The surface of cat interferon alpha that this binder covers is mostly helical, bordered by loops and rich in arginine, with a nonpolar patch of leucine, methionine and tyrosine among the charges. The binder is a 68-residue minibinder that lays its second and third helices across this face.

Target sequence: CDLPQTHGLLNRRALTLLGQMRRLPASSCQKDRNDFAFPQDVFGGDQSHKAQALSVVHVTNQKIFHFFCTEASSSAAWNTTLLEEFCTGLDRQLTRLEACVLQEVEEGEAPLTNEDIHPEDSILRNYFQRLSLYLQEKKYSPCAWEIVRAEIMRSLYYSSTALQKRLRSEK

Starting binder: KLYLSEEEVEKIVRKAYRYGREELGFDDSRESKEEFFEAVLKYLFENVSFDQFDAFDRAEEVALEILQ

Here is the predicted structure of the unmutated complex.
């Protein structure tokens, strides 16, 4: 599986777009802050198999797409131009990731992926479920969405570094 | 991990941008600004404790101001 070198540049643009989507100043949401127990180790394991790293990145991008690029995000009132650019880029990345996952399965280098078989996938899904529950508990307020946006930036950053580590280890 | 005040973070972000412009050839292009924004995030996520919400918020705010 050969991801284009532009994957890192697309991720960089996605991070910038999420930043630019920010609508509230730093001081507005202090009481809405929450520790979501970000699962950093899922992204940074030194012994991560290439297929596991690819699965982690794929699941992460799928969940981010769900938060911003489906009808669920309509309550957030994001700038539509920025949101459309973010979602178009993320969709392109997902298409490339899905092709890579399929190629790894067909070559016999990765087991057929099931959420229950890969414990890292469960940890990731639980993390994103905590974000979803938080939004529900905060009744989808503007500050709650700002807090989630910041957490998603962290997820997107570490997804990019996990993929970069995979590319280096192939050498 | 480092513990940084909002004032320390602002100075770090602004100094990093000045260095990028003066020493690394960053220009006003979208690509340079996106590279800078990612570099700020990298620094914070890798070096600053996750519970320092004020530092993260201030760093993002300053970096976005520079990108305008």

At the start, the binder's helix 2 sets Phe37, Leu41 and Phe45 around target Met153, while helix 3 offers acidic side chains to target Arg22, Arg33 and Arg149. Every structure and every effect on binding here is a computer prediction, not a measurement. Each round applies a few swaps to the best design so far, called the reference, and only a gain is carried forward.

Round 1 combines Asp51Ser and Leu67Ile, for a predicted gain. Binder position 51, in the loop between helices 2 and 3, has no stable contact before or after. On helix 3, Leu67 grazes target Thr16, and isoleucine also brushes Gln20. Such light contacts do not explain the gain, but both swaps enter the reference.

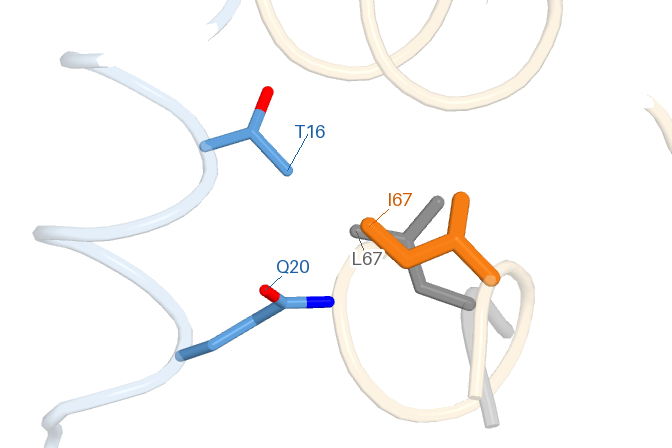
Leu67Ile near target Thr16 and Gln20, with the old side chain gray, the new one orange and target residues blue. Each close-up shows one of several predicted models, with close polar atoms joined by dashes; some don't hold up in repeat predictions, and the text doesn't count them.

In round 2, Phe45Asp with Phe50His comes out far behind in the prediction. Phe45 lies against target Met153, Arg154, Tyr157 and Tyr158, and aspartate keeps only the tyrosines. In the loop, His50 gives up target Arg154 and hydrogen-bonds to Gln40 and Tyr158. The new bonds probably cannot repay the cost of putting a charge where a ring covered nonpolar surface.

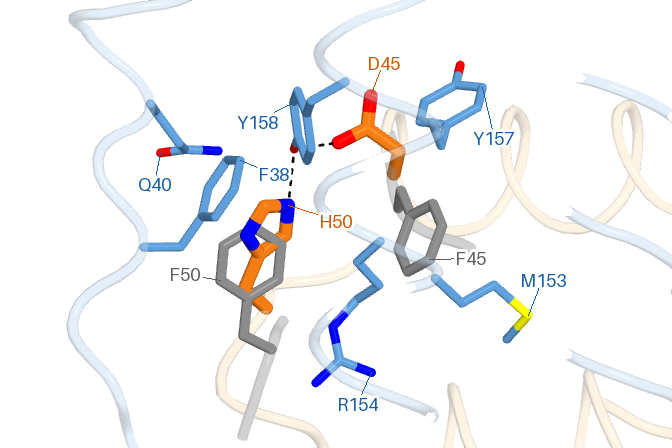
Phe45Asp and Phe50His with target Phe38, Gln40, Met153, Arg154, Tyr157 and Tyr158.

Round 3 puts Asp57Ile and Leu64Gln into helix 3, and the calculation strongly disfavors them. Asp57 forms a salt bridge with target Arg22 and a hydrogen bond to the backbone of Ala26; isoleucine touches both residues, but its side chain can make neither bond. Gln64 stays on target Gly19 and Gln20 but loses Arg22. The whole binder shifts, suggesting that an anchor has gone.

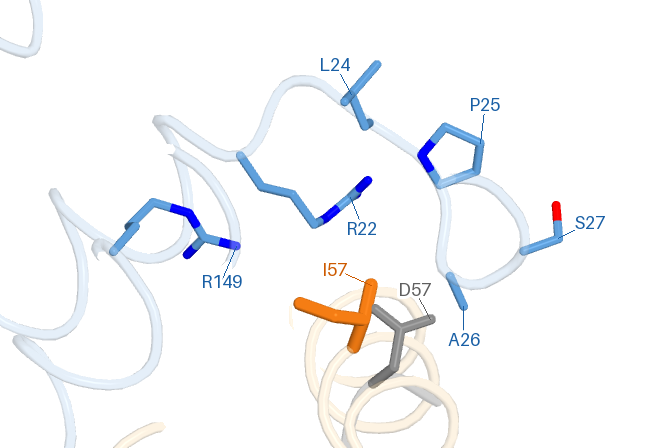
Asp57Ile among target Arg22, Ala26, Ser27 and Arg149.

Arg30Asn and Glu38Ile, in round 4, underperform in silico. On helix 2, Arg30 rests against target Arg13 despite their like charges and pairs with Glu85, whereas asparagine only skims Arg13. Ile38 contacts target Arg12 and Leu15 but gives up the glutamate's salt bridge to Arg12. Either lost ion pair could contribute.

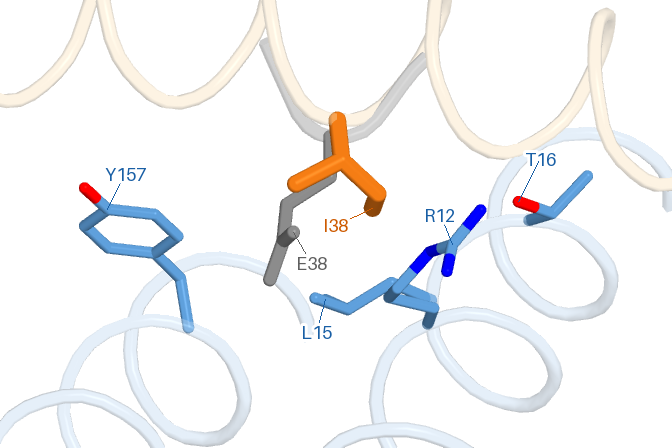
Glu38Ile beside target Arg12, Leu15, Thr16 and Tyr157.

Round 5, Arg30Glu with Asp54Val, is a predicted loss. An acid might seem a better neighbor for target Arg13, yet Glu30 finds no lasting partner and the bridge to target Glu85 disappears. Val54 trades a salt bridge with target Arg33 for contact with Gln30. Both replacements of Arg30 accompany losses, which hints that it is useful, although neither comes alone.

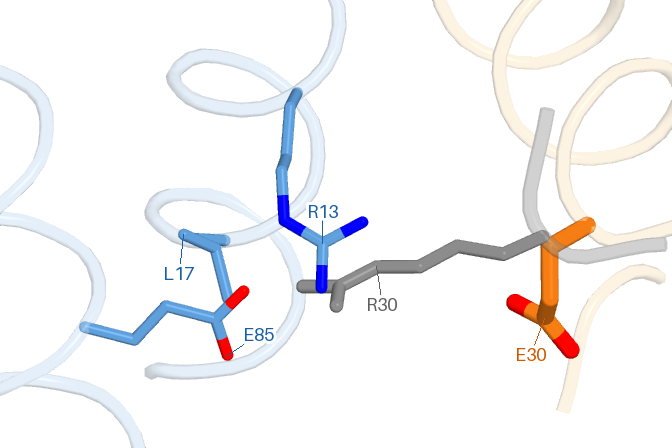
Arg30Glu with target Arg13, Leu17 and Glu85.

Round 6 brings Phe45Tyr, Asp54Lys and Glu60Gln, and comes out slightly ahead in the prediction. Tyr45 loses target Met153 but keeps its ring against Arg154, Tyr157 and Tyr158, and adds a hydrogen bond to the Arg154 backbone. Lys54 and Gln60 retain only glancing contacts, surrendering salt bridges to target Arg33, Arg22 and Arg149. Elsewhere, binder Glu31 picks up target Arg13. The new bonds may just outweigh those lost, and all three swaps join the reference.

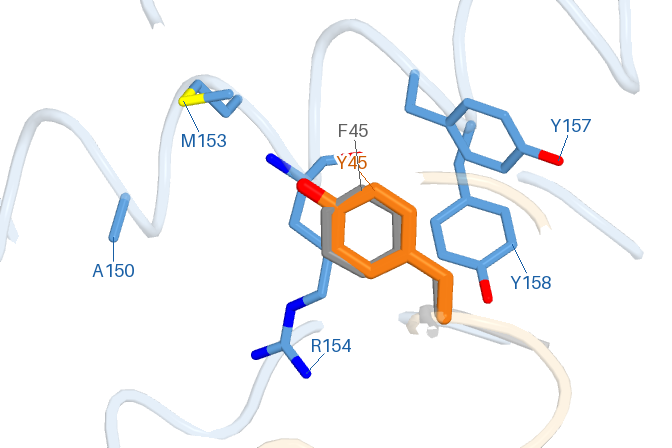
Phe45Tyr against target Met153, Arg154, Tyr157 and Tyr158.

Glu35Phe, Tyr45Met and Phe50Trp make up round 7, which the calculation disfavors. Position 35 touches target Arg12 with either side chain. Met45 reaches the same neighbors as tyrosine but lacks both the ring and the bond to the target's Arg154 backbone. Trp50 exchanges contact with target Ala150 for a hydrogen bond to Glu151. The cost may lie at position 45, or in the salt bridges that binder Glu31 and Glu34 lose with target Arg13.

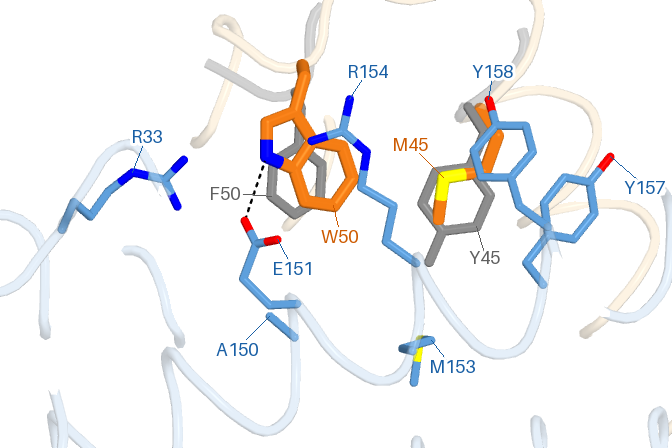
Tyr45Met and Phe50Trp with target Ala150, Glu151, Arg154, Tyr157 and Tyr158.

In round 8, Glu34Arg, Phe50Leu and Lys54Asp produce a large predicted loss. Glu34 nestles among target Arg12, Arg13 and Thr16 and pairs with Arg13, so arginine here turns attraction into repulsion. Leu50 keeps target Arg154 but not Ala150, and Asp54 restores the bridge to target Arg33. The charge reversal at 34 is the likeliest cause, especially as neighboring helix 2 contacts fall away too.

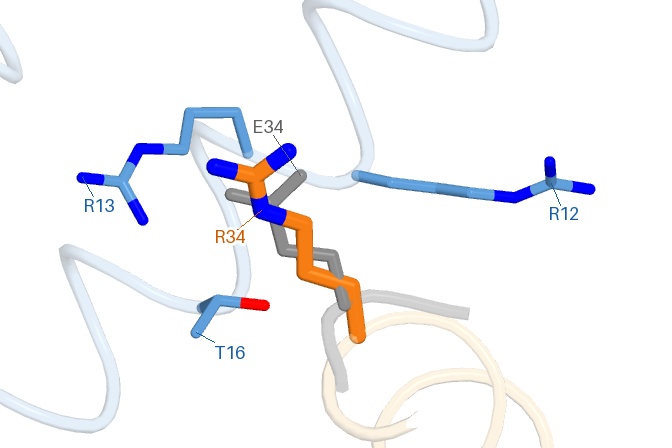
Glu34Arg facing target Arg12, Arg13 and Thr16.

Round 9 tries Glu34Asp and Phe50Tyr, a pair predicted to be tolerated, with no real change. The shorter acid still pairs with target Arg13 and hydrogen-bonds to Thr16, while Tyr50 stays against target Arg154. Charge seems to matter more than length at position 34. The reference is unchanged.

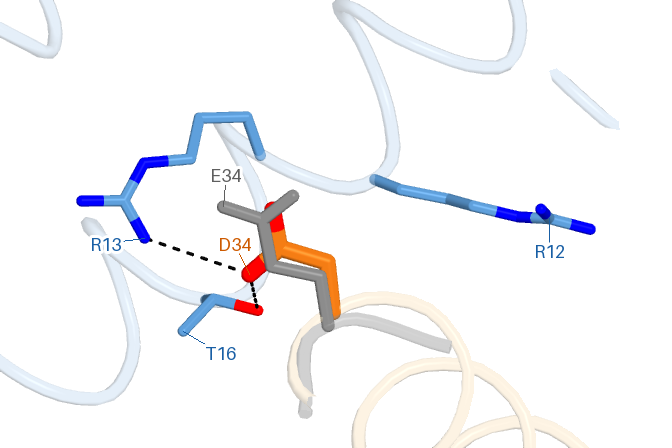
Glu34Asp with target Arg12, Arg13 and Thr16.

With Glu34Trp, Glu35Trp and Tyr45Val, round 10 underperforms severely in silico. The binder can no longer be placed reliably, so its new contacts cannot be read. The swaps remove two acids beside target Arg12 and Arg13, along with the ring that meets target Tyr157 and Tyr158, plausibly loosening helix 2 at both ends.

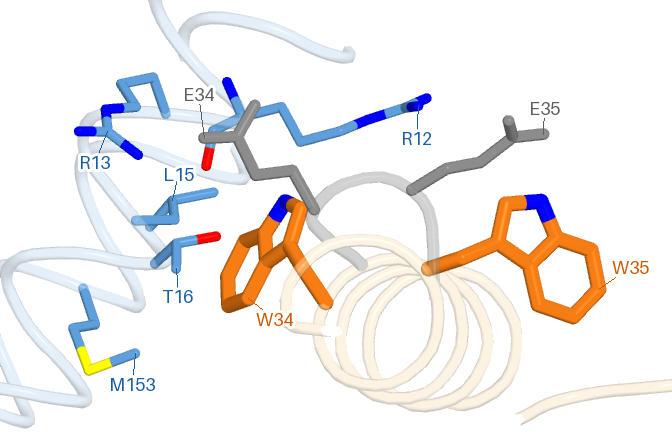
Glu34Trp and Glu35Trp with target Arg12, Arg13, Leu15, Thr16 and Met153.

Round 11, Phe50Trp with Lys54Asp, comes out level in the prediction and is not kept. Trp50 holds target Ala150 and Arg154 and adds a hydrogen bond to Glu151, while Asp54 regains target Arg33. The extra bonds bring no evident benefit. That this pair is tolerated also points toward the other swaps as the trouble in rounds 7 and 8.

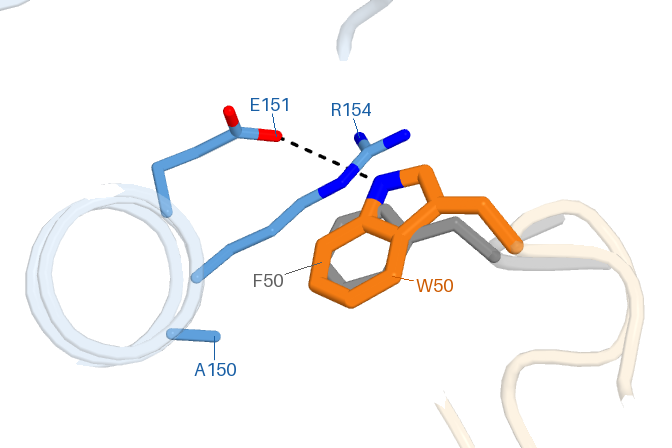
Phe50Trp beside target Ala150, Glu151 and Arg154.

Glu34Val, Lys54His and Asp57Lys, in round 12, are predicted to be very damaging. The resulting pose is too uncertain to interpret. In the reference, Lys54 hardly reaches target Gln30, but Glu34 and Asp57 pair with target Arg13 and Arg22. Removing both acids, and making one position positive, probably spoils the match to this basic surface.

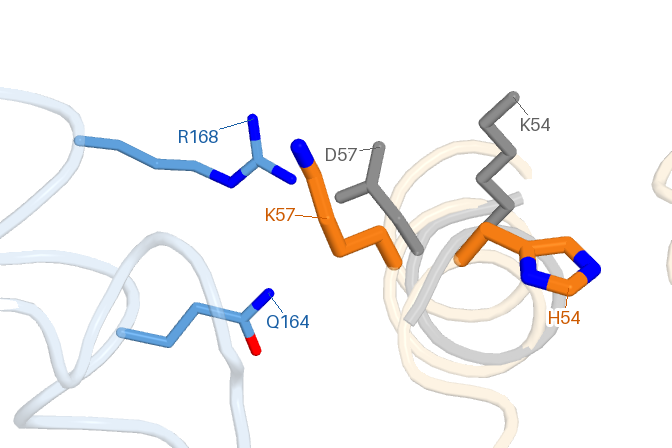
Asp57Lys and Lys54His with target Gln164 and Arg168, the old binder laid onto the new pose.

Round 13 introduces Phe50Asp, Phe53Asp and Leu64Trp, and falls far behind in the prediction. No dependable binding mode emerges. Phe50 ordinarily covers target Ala150 and Arg154, Phe53 leans on target Ala26 and Arg33, and Leu64 fits over target Gly19 and Gln20. Stripping away two rings could be responsible, as could crowding a tryptophan against the target helix.

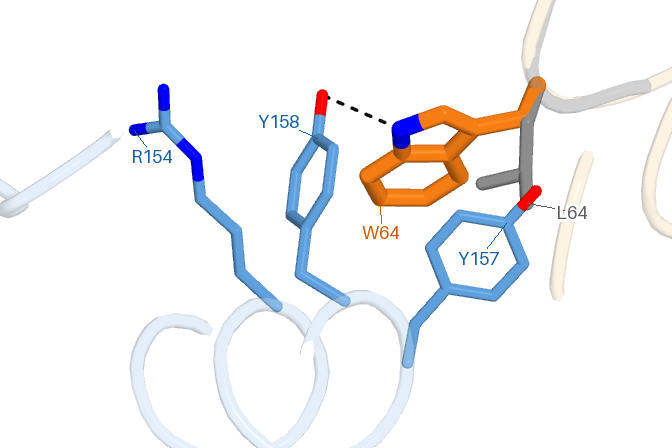
Leu64Trp with target Arg154, Tyr157 and Tyr158, the old binder overlaid on the new pose.

In round 14, Ser51Glu and Glu61Tyr leave the prediction essentially where it was. Binder residue 51 now hydrogen-bonds to target Arg33 through its backbone, which serine and glutamate do alike. Tyr61 replaces a salt bridge to target Arg22 with packing against the same arginine, apparently an even exchange. Neither swap is retained.

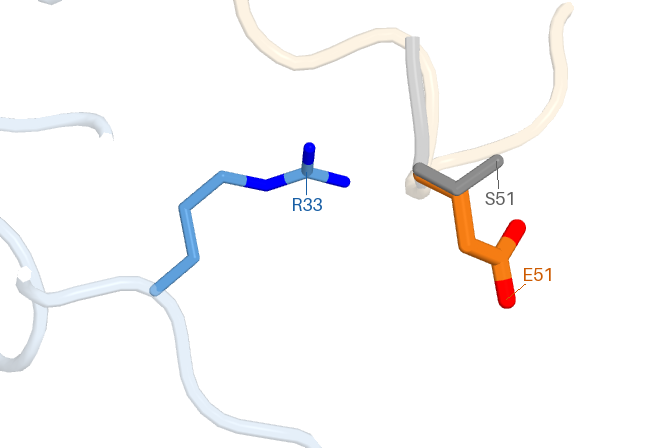
Ser51Glu next to target Arg33.

Round 15 combines Lys42Leu, Asp57Gln and Glu61Tyr, and is heavily disfavored by the calculation. The binder's placement becomes unreliable. Since Tyr61 was just tolerated, suspicion falls on losing Lys42, which lies against target Tyr157, or Asp57. The swaps at 57 and 61 together also remove both acids that pair with target Arg22.

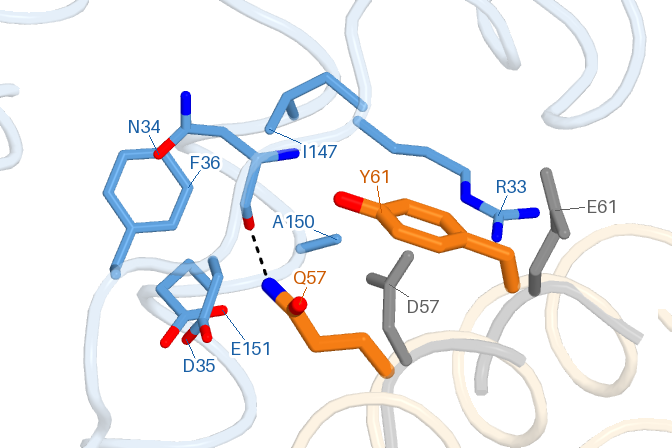
Asp57Gln and Glu61Tyr with target Arg33, Asn34, Asp35, Ala150 and Glu151, the old binder superimposed on the new pose.

Leu41Phe and Phe50Asn give round 16 a slight predicted gain. Leu41 touches target Leu15 and Met153, whereas phenylalanine settles on Met153 alone, a sulfur-bearing side chain that often suits aromatic rings. Asn50 lets go of target Ala150 but hydrogen-bonds to Arg154. Meanwhile, binder Asp57 moves its salt bridge from target Arg22 to Arg33, and Gln60 bonds to target Arg149. The credit cannot be divided, and both swaps pass into the reference.

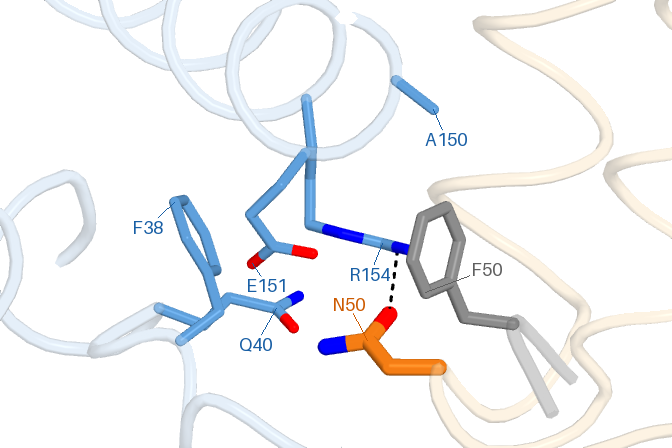
Phe50Asn among target Phe38, Gln40, Ala150, Glu151 and Arg154.

Round 17 pairs Asn50Trp with Asp57His, for a large predicted loss. There is no trustworthy pose to inspect, but the swaps remove the side chains that bond to target Arg154 and Arg33. Tryptophan at 50 was tolerated in an earlier background, whereas every replacement of Asp57 accompanies a steep drop, so the missing aspartate is the stronger suspect.

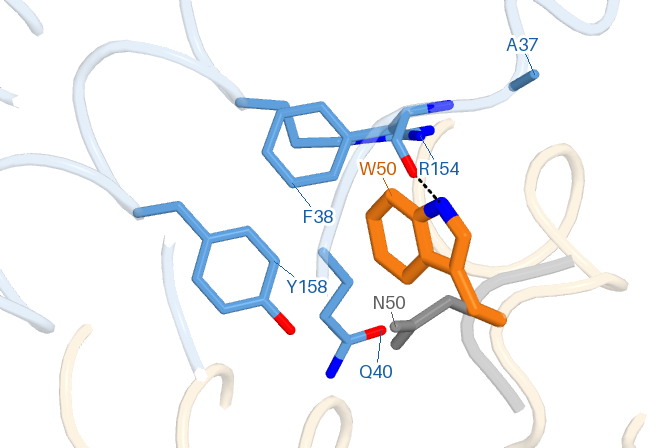
Asn50Trp with target Phe38, Gln40, Arg154 and Tyr158, the old binder laid onto the new pose.

Glu38Leu and Leu64Ser, in round 18, perform about as well as the reference in silico and are not adopted. Leu38 loses the salt bridge to target Arg12 but still lies along it and reaches Tyr157. Ser64 only skims target Gly19 and Gln20, where leucine sat firmly. New contacts, including a bridge from binder Glu61 to target Arg22, may compensate. The acid at 38 thus looks dispensable here, which cautions against blaming its charge alone for round 4.

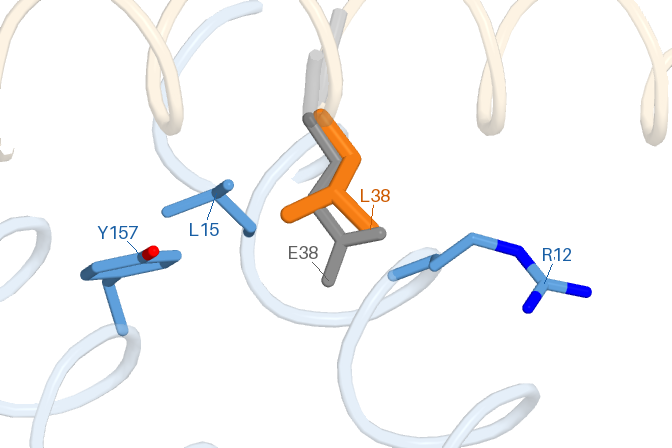
Glu38Leu with target Arg12, Leu15 and Tyr157.

The best design of the series is the reference from round 16, which comes out far ahead of the start in the prediction and has a confidently modelled interface. It carries Leu41Phe, Phe45Tyr, Phe50Asn, Asp51Ser, Asp54Lys, Glu60Gln and Leu67Ile.

Final binder: KLYLSEEEVEKIVRKAYRYGREELGFDDSRESKEEFFEAVFKYLYENVSNSQFKAFDRAQEVALEIIQ

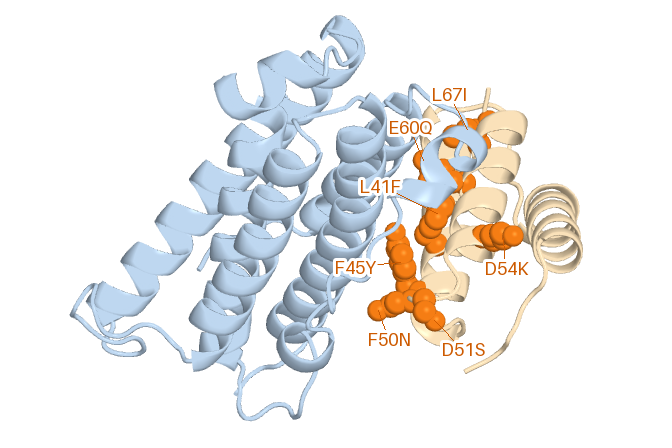
The final complex, with the target pale blue, the binder pale orange and side chains that differ from the start as orange spheres.

The predictions favor a binder with an aromatic center and a well-placed acid on either side. In the center, binder Phe37 and Phe41 cover target Met153, although Phe37 is never varied. Position 45 does best with a ring against target Arg154, Tyr157 and Tyr158, and tyrosine adds a hydrogen bond. On one flank, position 34 calls for glutamate or aspartate facing target Arg13; on the other, position 57 calls for aspartate within reach of target Arg22 or Arg33. Binder Arg30 and Phe53 also seem worth keeping, on thinner evidence.

There is more freedom at binder positions 51, 54 and 61, and position 50 accepts asparagine as well as phenylalanine, tyrosine or tryptophan. Not every salt bridge is needed, since those from 38, 54, 60 and 61 each disappear in a variant that holds its ground. Because the swaps come in groups, these assignments remain inferences, but the calculations consistently disfavor designs that lose the acid at 34 or 57, or the aromatic ring at 45.